An arginine on a loop of bile-acid 7-alpha dehydratase marks the site that this nanobody addresses. Around it, the target offers an alanine-rich helix and strands bearing aromatic and aliphatic side chains. All structures and effects on binding described here are computed predictions, not laboratory measurements.

Target sequence: MSAPDPVAAPTAAKDLEAIRAVFARRLYVMDTKQWDAYGPCHTEDVVSESWAAGGGAPEVRGREALTAAIRATLDGRVTVTSVHHGHTPLLELTGPDPVTGDPAATGIWAMEDRLWWSVDGREHWLHGWGHYHERYRRVDGRWLIAYRRLERIRVDTGHTDA

Starting nanobody, numbered sequentially rather than by an antibody scheme: QVQLQESGGGLVQAGGSLRLSCAVSGSISSISAEGWYRQAPGKQREFVASIFDDGSTDYRDSVKGRFTISRDNAKNTVYLQMNSLKPEDTAVYYCNAIEVNSYRPFLDESYWGQGTQVTVSS

Structure prediction before any mutation:
């Protein structure tokens, strides 16, 4: 008799699936510019470090501030067409957050993104690879992103002649 | 370089109104969004309202329907009209601007004013 895979309690398996879902929702609503749905993917007190595609972005605190920063970048002075993909996650339920007591988790996601935008009749592009480092908390029964950092491995940029 | 200067704070009774102003100067053509944040003593700074390049707005839930952010592009000034003020609105209010370079929009910068005190007495 073999035991099934190391059985996470049924609630643990549902927790991990909910974490995958909120990760996917953030990328989807960001790429489709659903800004009313972007903020709610995050805890009210979310912290985002190095969120910019080129790296080095300063820390942003709070879901509305984060939404404003991402929106200003992707859907402000220029409209940036973005495609973000995340995959092959290392997810771990880590027990209660030491500050809030909420159930908590971590994730490291491989990611790839492509950005396109036009300036003065020329198409510019970015293609990047890296990892999202995230922490999650369950707040009022929902798993939300409480922290994220984009760690770049490589970023290529360029433009086409008009 | 973007410079921000807030004005219009003061003492007001609960139920009253104030209008805050934020004069914006410097690299104005690079600004992609402006906003208002506030910080009460002993608390972290919190979002109040934002306005984007296309004129759309967003608000903290607790101020929705009471506060209105607007921008006068001719005067390079952002306003926060605060109505039906409550003692819990007491804070230092900060203007914020996000500068985005059109050629490298992924390299943004955030600028802040020095703040203006709003005190709401019961």
């Amino acid at each position: 008799m073999s035991a099934p895979d190391p059985v996470a309690a049924p609630t643990a398996a549902k927790d991990l699936e909910a974490i995958r879902a909120v990760f996917a929702r953030r990328l989807y609503v960001m790429d489709t510019k659903q800004w009313d749905a972007y903020g709610p993917c995050h805890t009210e007190d979310v912290v985002s470090e190095s969120w910019a595609a080129g790296g080095g972005a300063p820390e942003v605190r709070g879901r509305e501030a984060l939404t404003a920063a991402i929106r200003a970048t992707l859907d402000g002075r220029v409209t940036v067409t973005s495609v973000h993909h995340g995959h092959t996650p290392l997810l771990e339920l880590t027990g209660p957050d030491p500050v809030t007591g909420d159930p908590a988790a971590t994730g490291i996601w491989a990611m790839e993104d492509r950005l396109w935008w036009s300036v003065d009749g020329r198409e510019h592009w970015l293609h990047g690879w890296g990892h999202y480092h995230e922490r999650y908390r369950r707040v009022d029964g929902r798993w939300l992103i409480a922290y994220r950092r984009l760690e770049r491995i490589r970023v290529d940029t360029g433009h086409t002649d008009a | 370089q973007v410079q921000l200067q807030e004005s219009g704070g003061g003492l007001v009774q609960a139920g009253g109104s104030l209008r805050l102003s934020c004069a914006v100067s410097g690299s104005i053509s690079s600004i992609s969004a402006e906003g208002w944040y506030r910080q009460a003593p002993g608390k972290q700074r919190e979002f109040v309202a934002s306005i984007f390049d296309d004129g759309s707005t967003d608000y903290r839930d607790s101020v929705k329907g009471r506060f209105t952010i607007s921008r006068d592009n001719a005067k390079n000034t952002v306003y926060l009209q605060m109505n039906s003020l409550k003692p819990e609105d007491t804070a230092v209010y900060y203007c914020n601007a996000i500068e985005v370079n059109s050629y490298r929009p992924f390299l943004d910068e955030s600028y802040w004013g020095q703040g203006t005190q709003v005190t709401v007495s019961s």

The first variant, S29K/S56E, ranks far worse than the start. Originally, the backbone of binder Ser29 in CDR1 hydrogen-bonds to that loop arginine, Arg77, while Ser56 in CDR2 bonds to Arg71 on the target helix. Lysine might be repelled by Arg77, but the variant has no reliable placement, and neither edit can be singled out.

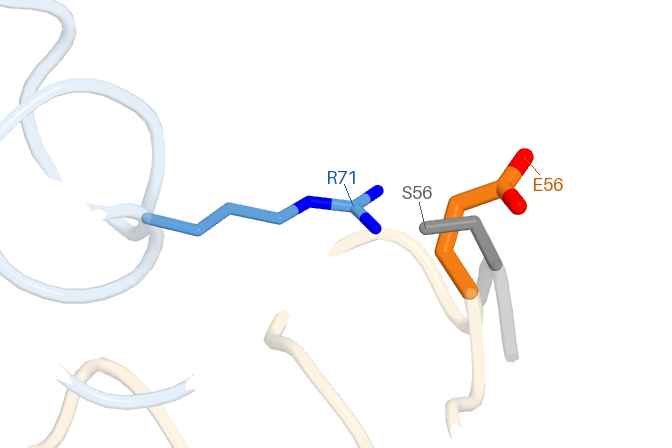
S56E beside target Arg71, with the old side chain gray, the new one orange and the target blue. In every panel, a dashed line is a polar contact in that particular model; the text goes by what most predictions agree on, which may be fewer bonds.

With I98T, computed binding goes down sharply. Binder Ile98 in CDR3 rests against Ala68, Ala69 and Ala72 of the target helix. Threonine is smaller and more polar, so it probably covers these methyl groups poorly.

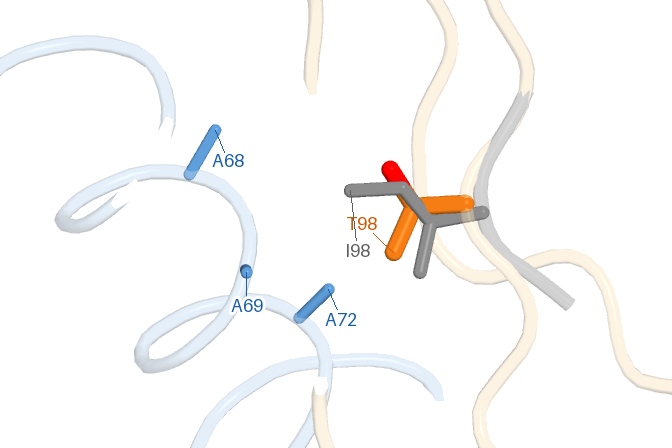
I98T overlaid on the earlier pose, with target Ala68, Ala69 and Ala72.

D53L/S56I is predicted to be very harmful. In the binder's CDR2, Asp53 only grazes target Gly76 and Arg77, whereas Ser56 bonds to target Arg71. Isoleucine has no hydroxyl to accept that bond, which may contribute to the loss.

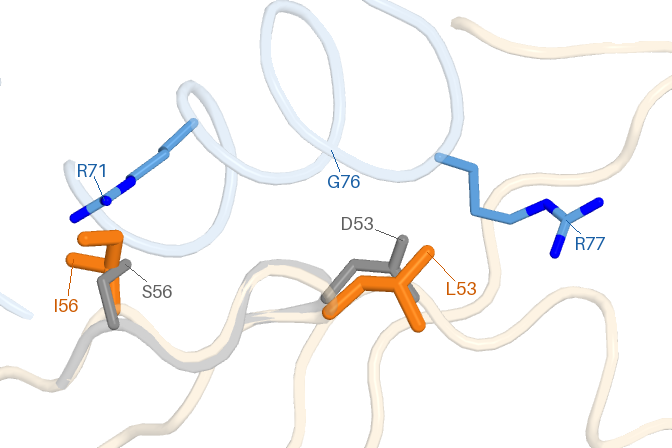
D53L/S56I overlaid on the earlier pose, with target Arg71, Gly76 and Arg77.

For S30R/S102L, the predicted effect is strongly negative. Binder Ser30 in CDR1 brushes target Arg77, while Ser102 in CDR3 hydrogen-bonds to it, lies against target Val119 and bonds through its backbone to target Trp117. The pair removes a polar partner of Arg77 and adds positive charge nearby, and either could be costly.

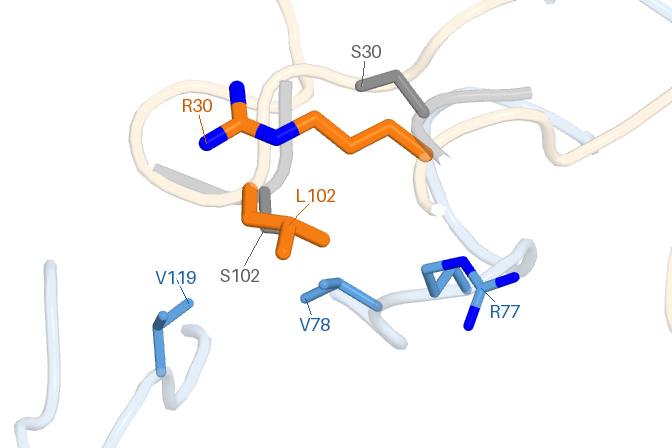
S30R/S102L near target Arg77, Val78 and Val119.

F52W/F106L ranks far below the start. Binder Phe52 in CDR2 lies against target Ala68 and Arg71, and Phe106 in CDR3 against target Trp117 and Leu126. Tryptophan may crowd the helix, or leucine may cover the strands less well than a ring.

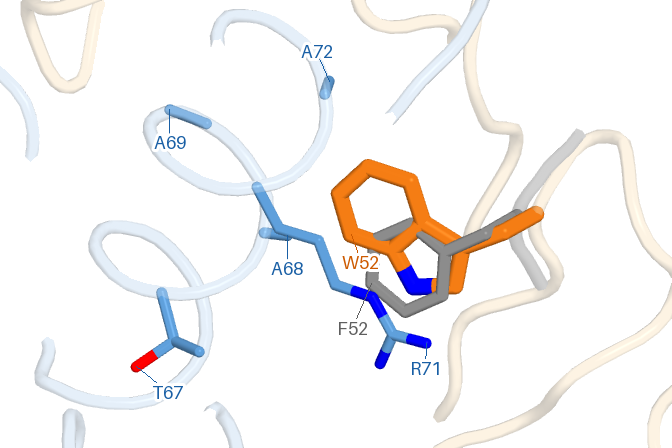
F52W overlaid on the earlier pose, with target Ala68, Arg71 and Ala72.

With P105V/F106L, computed binding falls steeply. Binder Pro105 touches target Val80 and shares target Trp117 with its neighbor Phe106. Proline also restricts the backbone, so these edits may disturb both the shape and the packing of CDR3, although both residues stay hydrophobic.

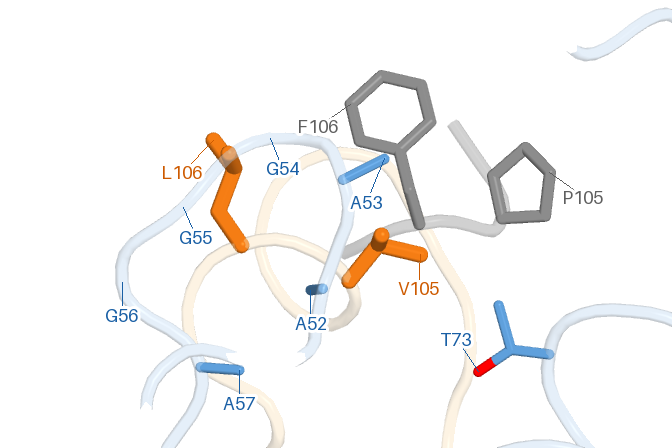
P105V/F106L overlaid on the earlier pose, with target Ala52 through Ala57 and Thr73.

F52Q/D58K ranks much worse. Binder Asp58 in CDR2 has no consistent target partner, whereas glutamine at 52 replaces the ring that covers the target helix. The lost ring is the likelier cause, though this pair cannot establish that.

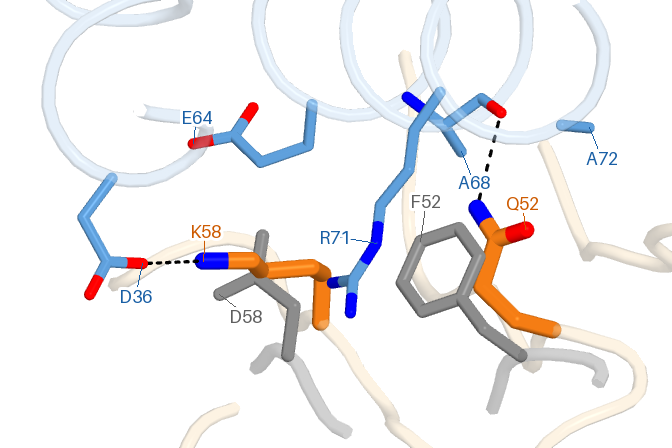
F52Q/D58K near target Asp36, Glu64, Ala68, Arg71 and Ala72.

F52S alone is predicted to be severely harmful. Serine presumably cannot span target Ala68 and Arg71 as phenylalanine does, and with no second edit involved, the loss belongs to this position.

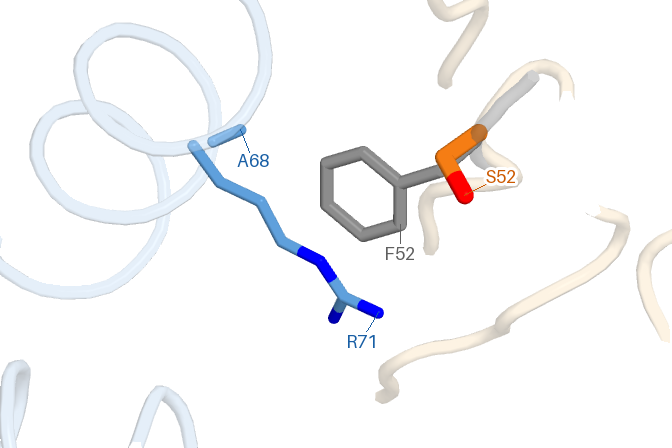
F52S overlaid on the earlier pose, with target Ala68 and Arg71.

S29L/S30Y ranks far worse. Both binder serines sit beside target Arg77, and two bulky replacements may keep CDR1 from approaching closely enough for its backbone bond. Like every variant so far, this one cannot be placed reliably on the target, so its new contacts are unknown, and the start remains the running best.

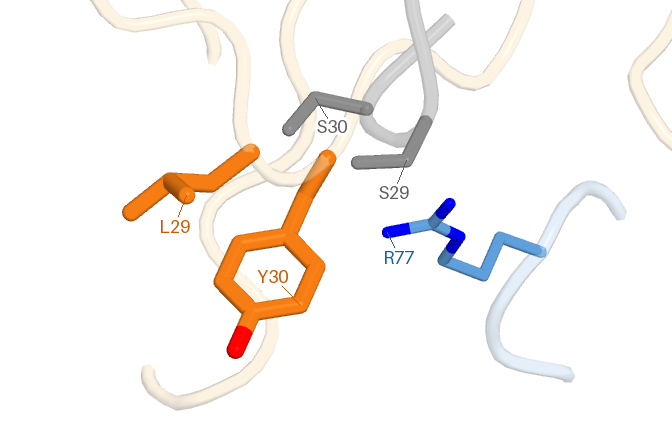
S29L/S30Y beside target Arg77.

With D54K/D108V, computed binding goes up greatly. The binder's aspartates scarcely reach the target, Asp54 at Arg71 and Asp108 at Thr73. Now the longer Lys54 in CDR2 hydrogen-bonds to target Thr79, and Val108 in CDR3 lays a nonpolar side chain against target Trp51. Binder Tyr103 also gains a backbone bond to target Trp117, and Phe106 reaches target Thr157. Either edit could drive the gain, and both are carried forward.

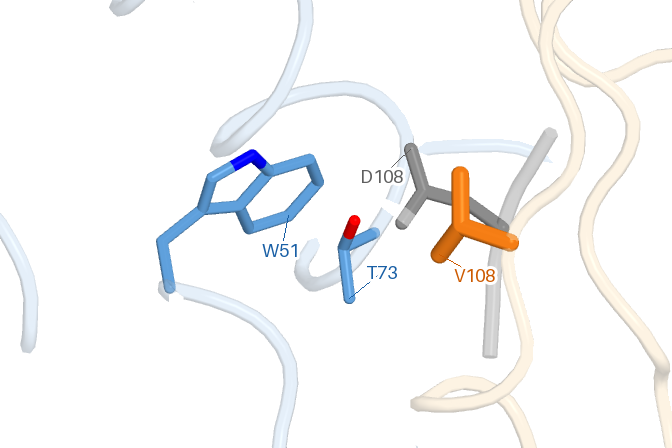
D108V beside target Trp51 and Thr73.

S29T is predicted to be harmless, ranking about level with the running best. The bond to target Arg77 survives, as suits a backbone contact, and binder Ser102 regains a bond to Arg77 that has faded in the running best. The edit is not kept.

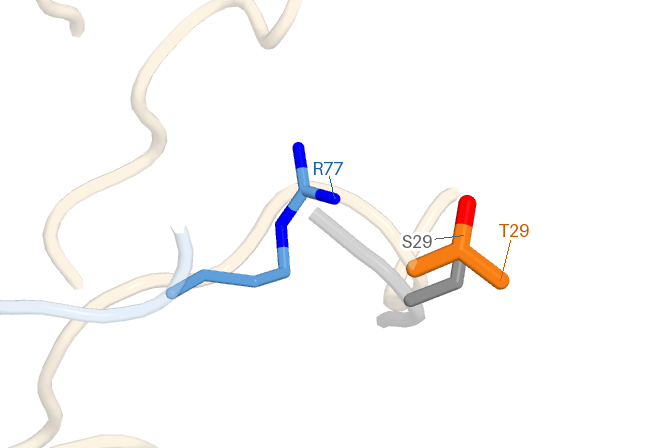
S29T beside target Arg77.

For S102D/L107D, the predicted effect is positive. In the running best, binder Ser102 only skims target Arg77, Val78, Trp117 and Val119. Asp102 forms a salt bridge with Arg77, settles against it and both valines, and bonds through its backbone to Trp117. Further along CDR3, Leu107 rests on target Gly54, whereas Asp107 finds no lasting partner. Binder Val100 now meets Arg77, while the recently gained contacts of Tyr103 and Phe106 disappear. The charge pairing is the likeliest source of the improvement, though it is not tested alone. Both edits join the running best.

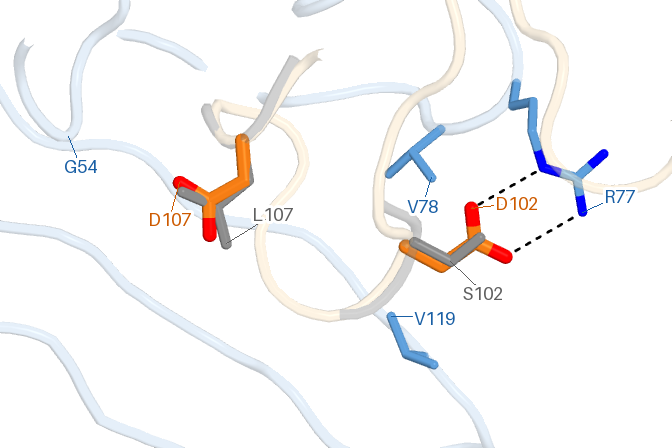
S102D/L107D near target Gly54, Arg77, Val78 and Val119.

S30G leaves computed binding essentially unchanged. Glycine, like serine, only grazes target Arg77, which suggests that the hydroxyl contributes little. Binder Val100 picks up a contact with target Thr73 without evident benefit, and Ser30 stays.

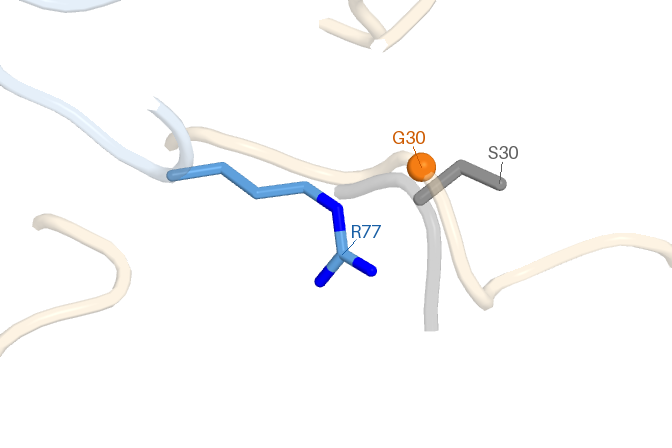
S30G beside target Arg77.

I98G/F106I is predicted to be very harmful. Binder Ile98 covers target Ala72, and glycine leaves no side chain to do so. Binder Phe106 bridges target Ala53, Gly54, Trp117 and Leu126, whereas Ile106 lies against target Thr73 and Leu115 instead. The whole nanobody shifts: its Ser29 trades target Arg77 for Asp120, its Ile31 and Ser32 make new backbone bonds to Arg77, and its Lys54 loses target Thr79. Weakening two hydrophobic anchors at once probably allows this slippage, and the variant is dropped.

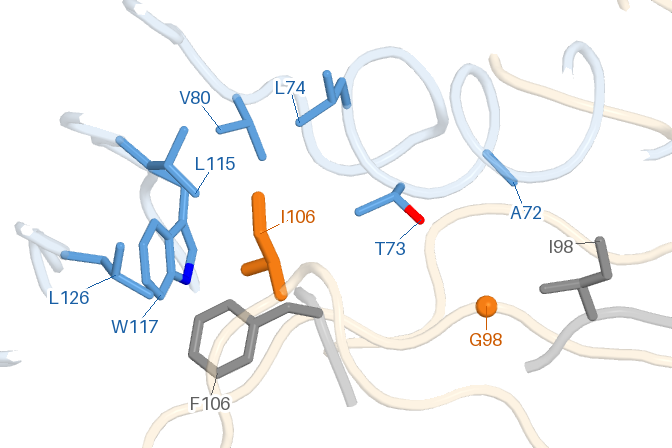
I98G/F106I near target Ala72, Thr73, Leu115, Trp117 and Leu126.

S110F ranks better. Binder Ser110 in CDR3 has no regular contact with the target, but phenylalanine reaches target Trp51 and Val60. Its ring plausibly extends the nonpolar patch that binder Val108 forms with the same tryptophan. Binder Lys54 also gains a bond to the backbone of target Arg77. This single edit earns the credit and is carried forward.

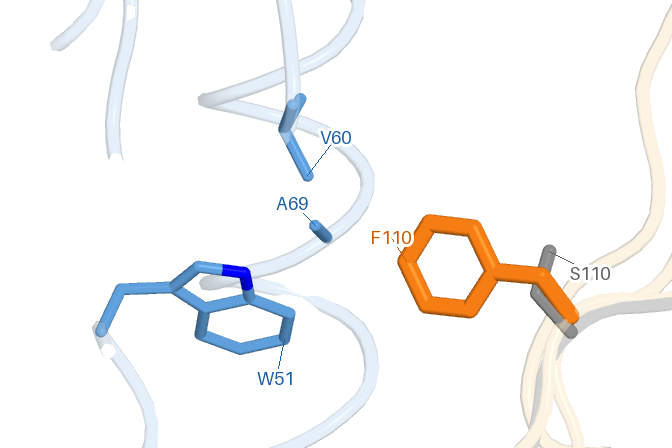
S110F near target Trp51, Val60 and Ala69.

For S56E/V100T, the predicted effect is roughly neutral. Binder Glu56 replaces the serine's hydrogen bond to target Arg71 with a salt bridge and packing, while position 100 in CDR3 moves from target Arg77 to Thr73. Binder Lys54 gains a salt bridge with target Asp75 but loses its bonds to the backbone of Gly76 and Arg77. Binder Val108 gains target Thr73, and Phe52 loses target Ala72. These exchanges may cancel, and neither edit is kept. The tolerance of Glu56 here hints that Lys29 causes the first variant's loss, although the surrounding design differs.

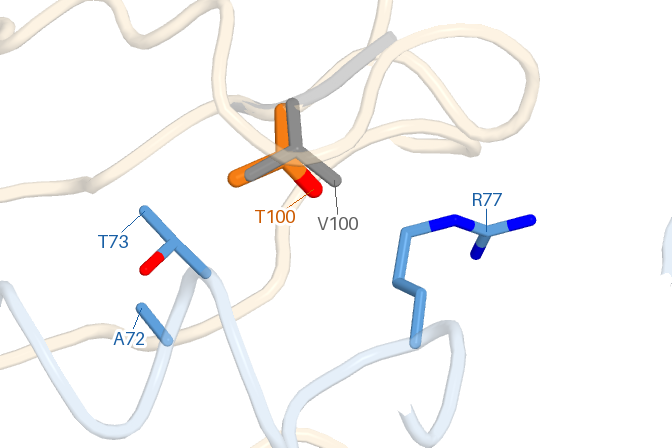
V100T near target Ala72, Thr73 and Arg77.

The best design overall carries D54K/S102D/L107D/D108V/S110F. It ranks far better than the start, and its interface is predicted with confidence.

Final sequence: QVQLQESGGGLVQAGGSLRLSCAVSGSISSISAEGWYRQAPGKQREFVASIFDKGSTDYRDSVKGRFTISRDNAKNTVYLQMNSLKPEDTAVYYCNAIEVNDYRPFDVEFYWGQGTQVTVSS

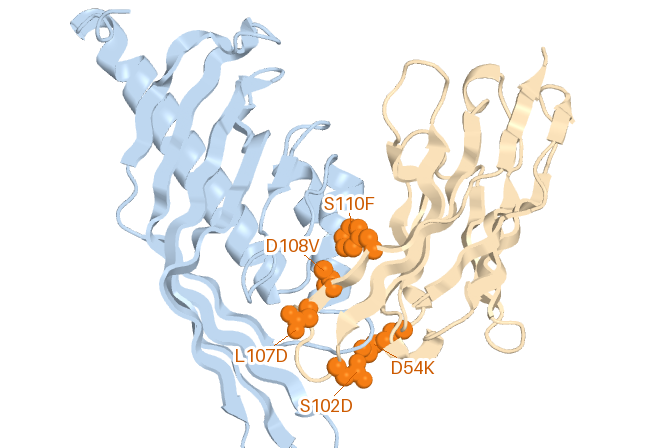
The final complex, with the target pale blue, the binder pale orange and the side chains that differ from the start as orange spheres.

Against this target, the predictions favor a binder that covers three nonpolar surfaces. Binder Phe52 and Ile98 sit on the helix around target Ala68 and Ala72, and a smaller polar residue at either position is enough to cause a large predicted loss. Binder Pro105 and Phe106 cover the region around target Trp117, and every variant altering them fares badly, though neither is changed alone. Hydrophobic side chains at binder positions 108 and 110 cover target Trp51, with the clearest evidence for phenylalanine at 110.

Around target Arg77, the predictions favor polar complements on the binder: aspartate at 102 for the arginine's charge, lysine at 54 for the loop's backbone and Thr79, and small residues at 29 and 30. The aspartate and lysine each arrive with a second edit, so their benefit is inferred. Binder position 56 appears to accept serine or glutamate, both able to bond to target Arg71. The changes to avoid are shrinking the hydrophobic anchors and, more tentatively, placing bulk or positive charge in CDR1 beside Arg77.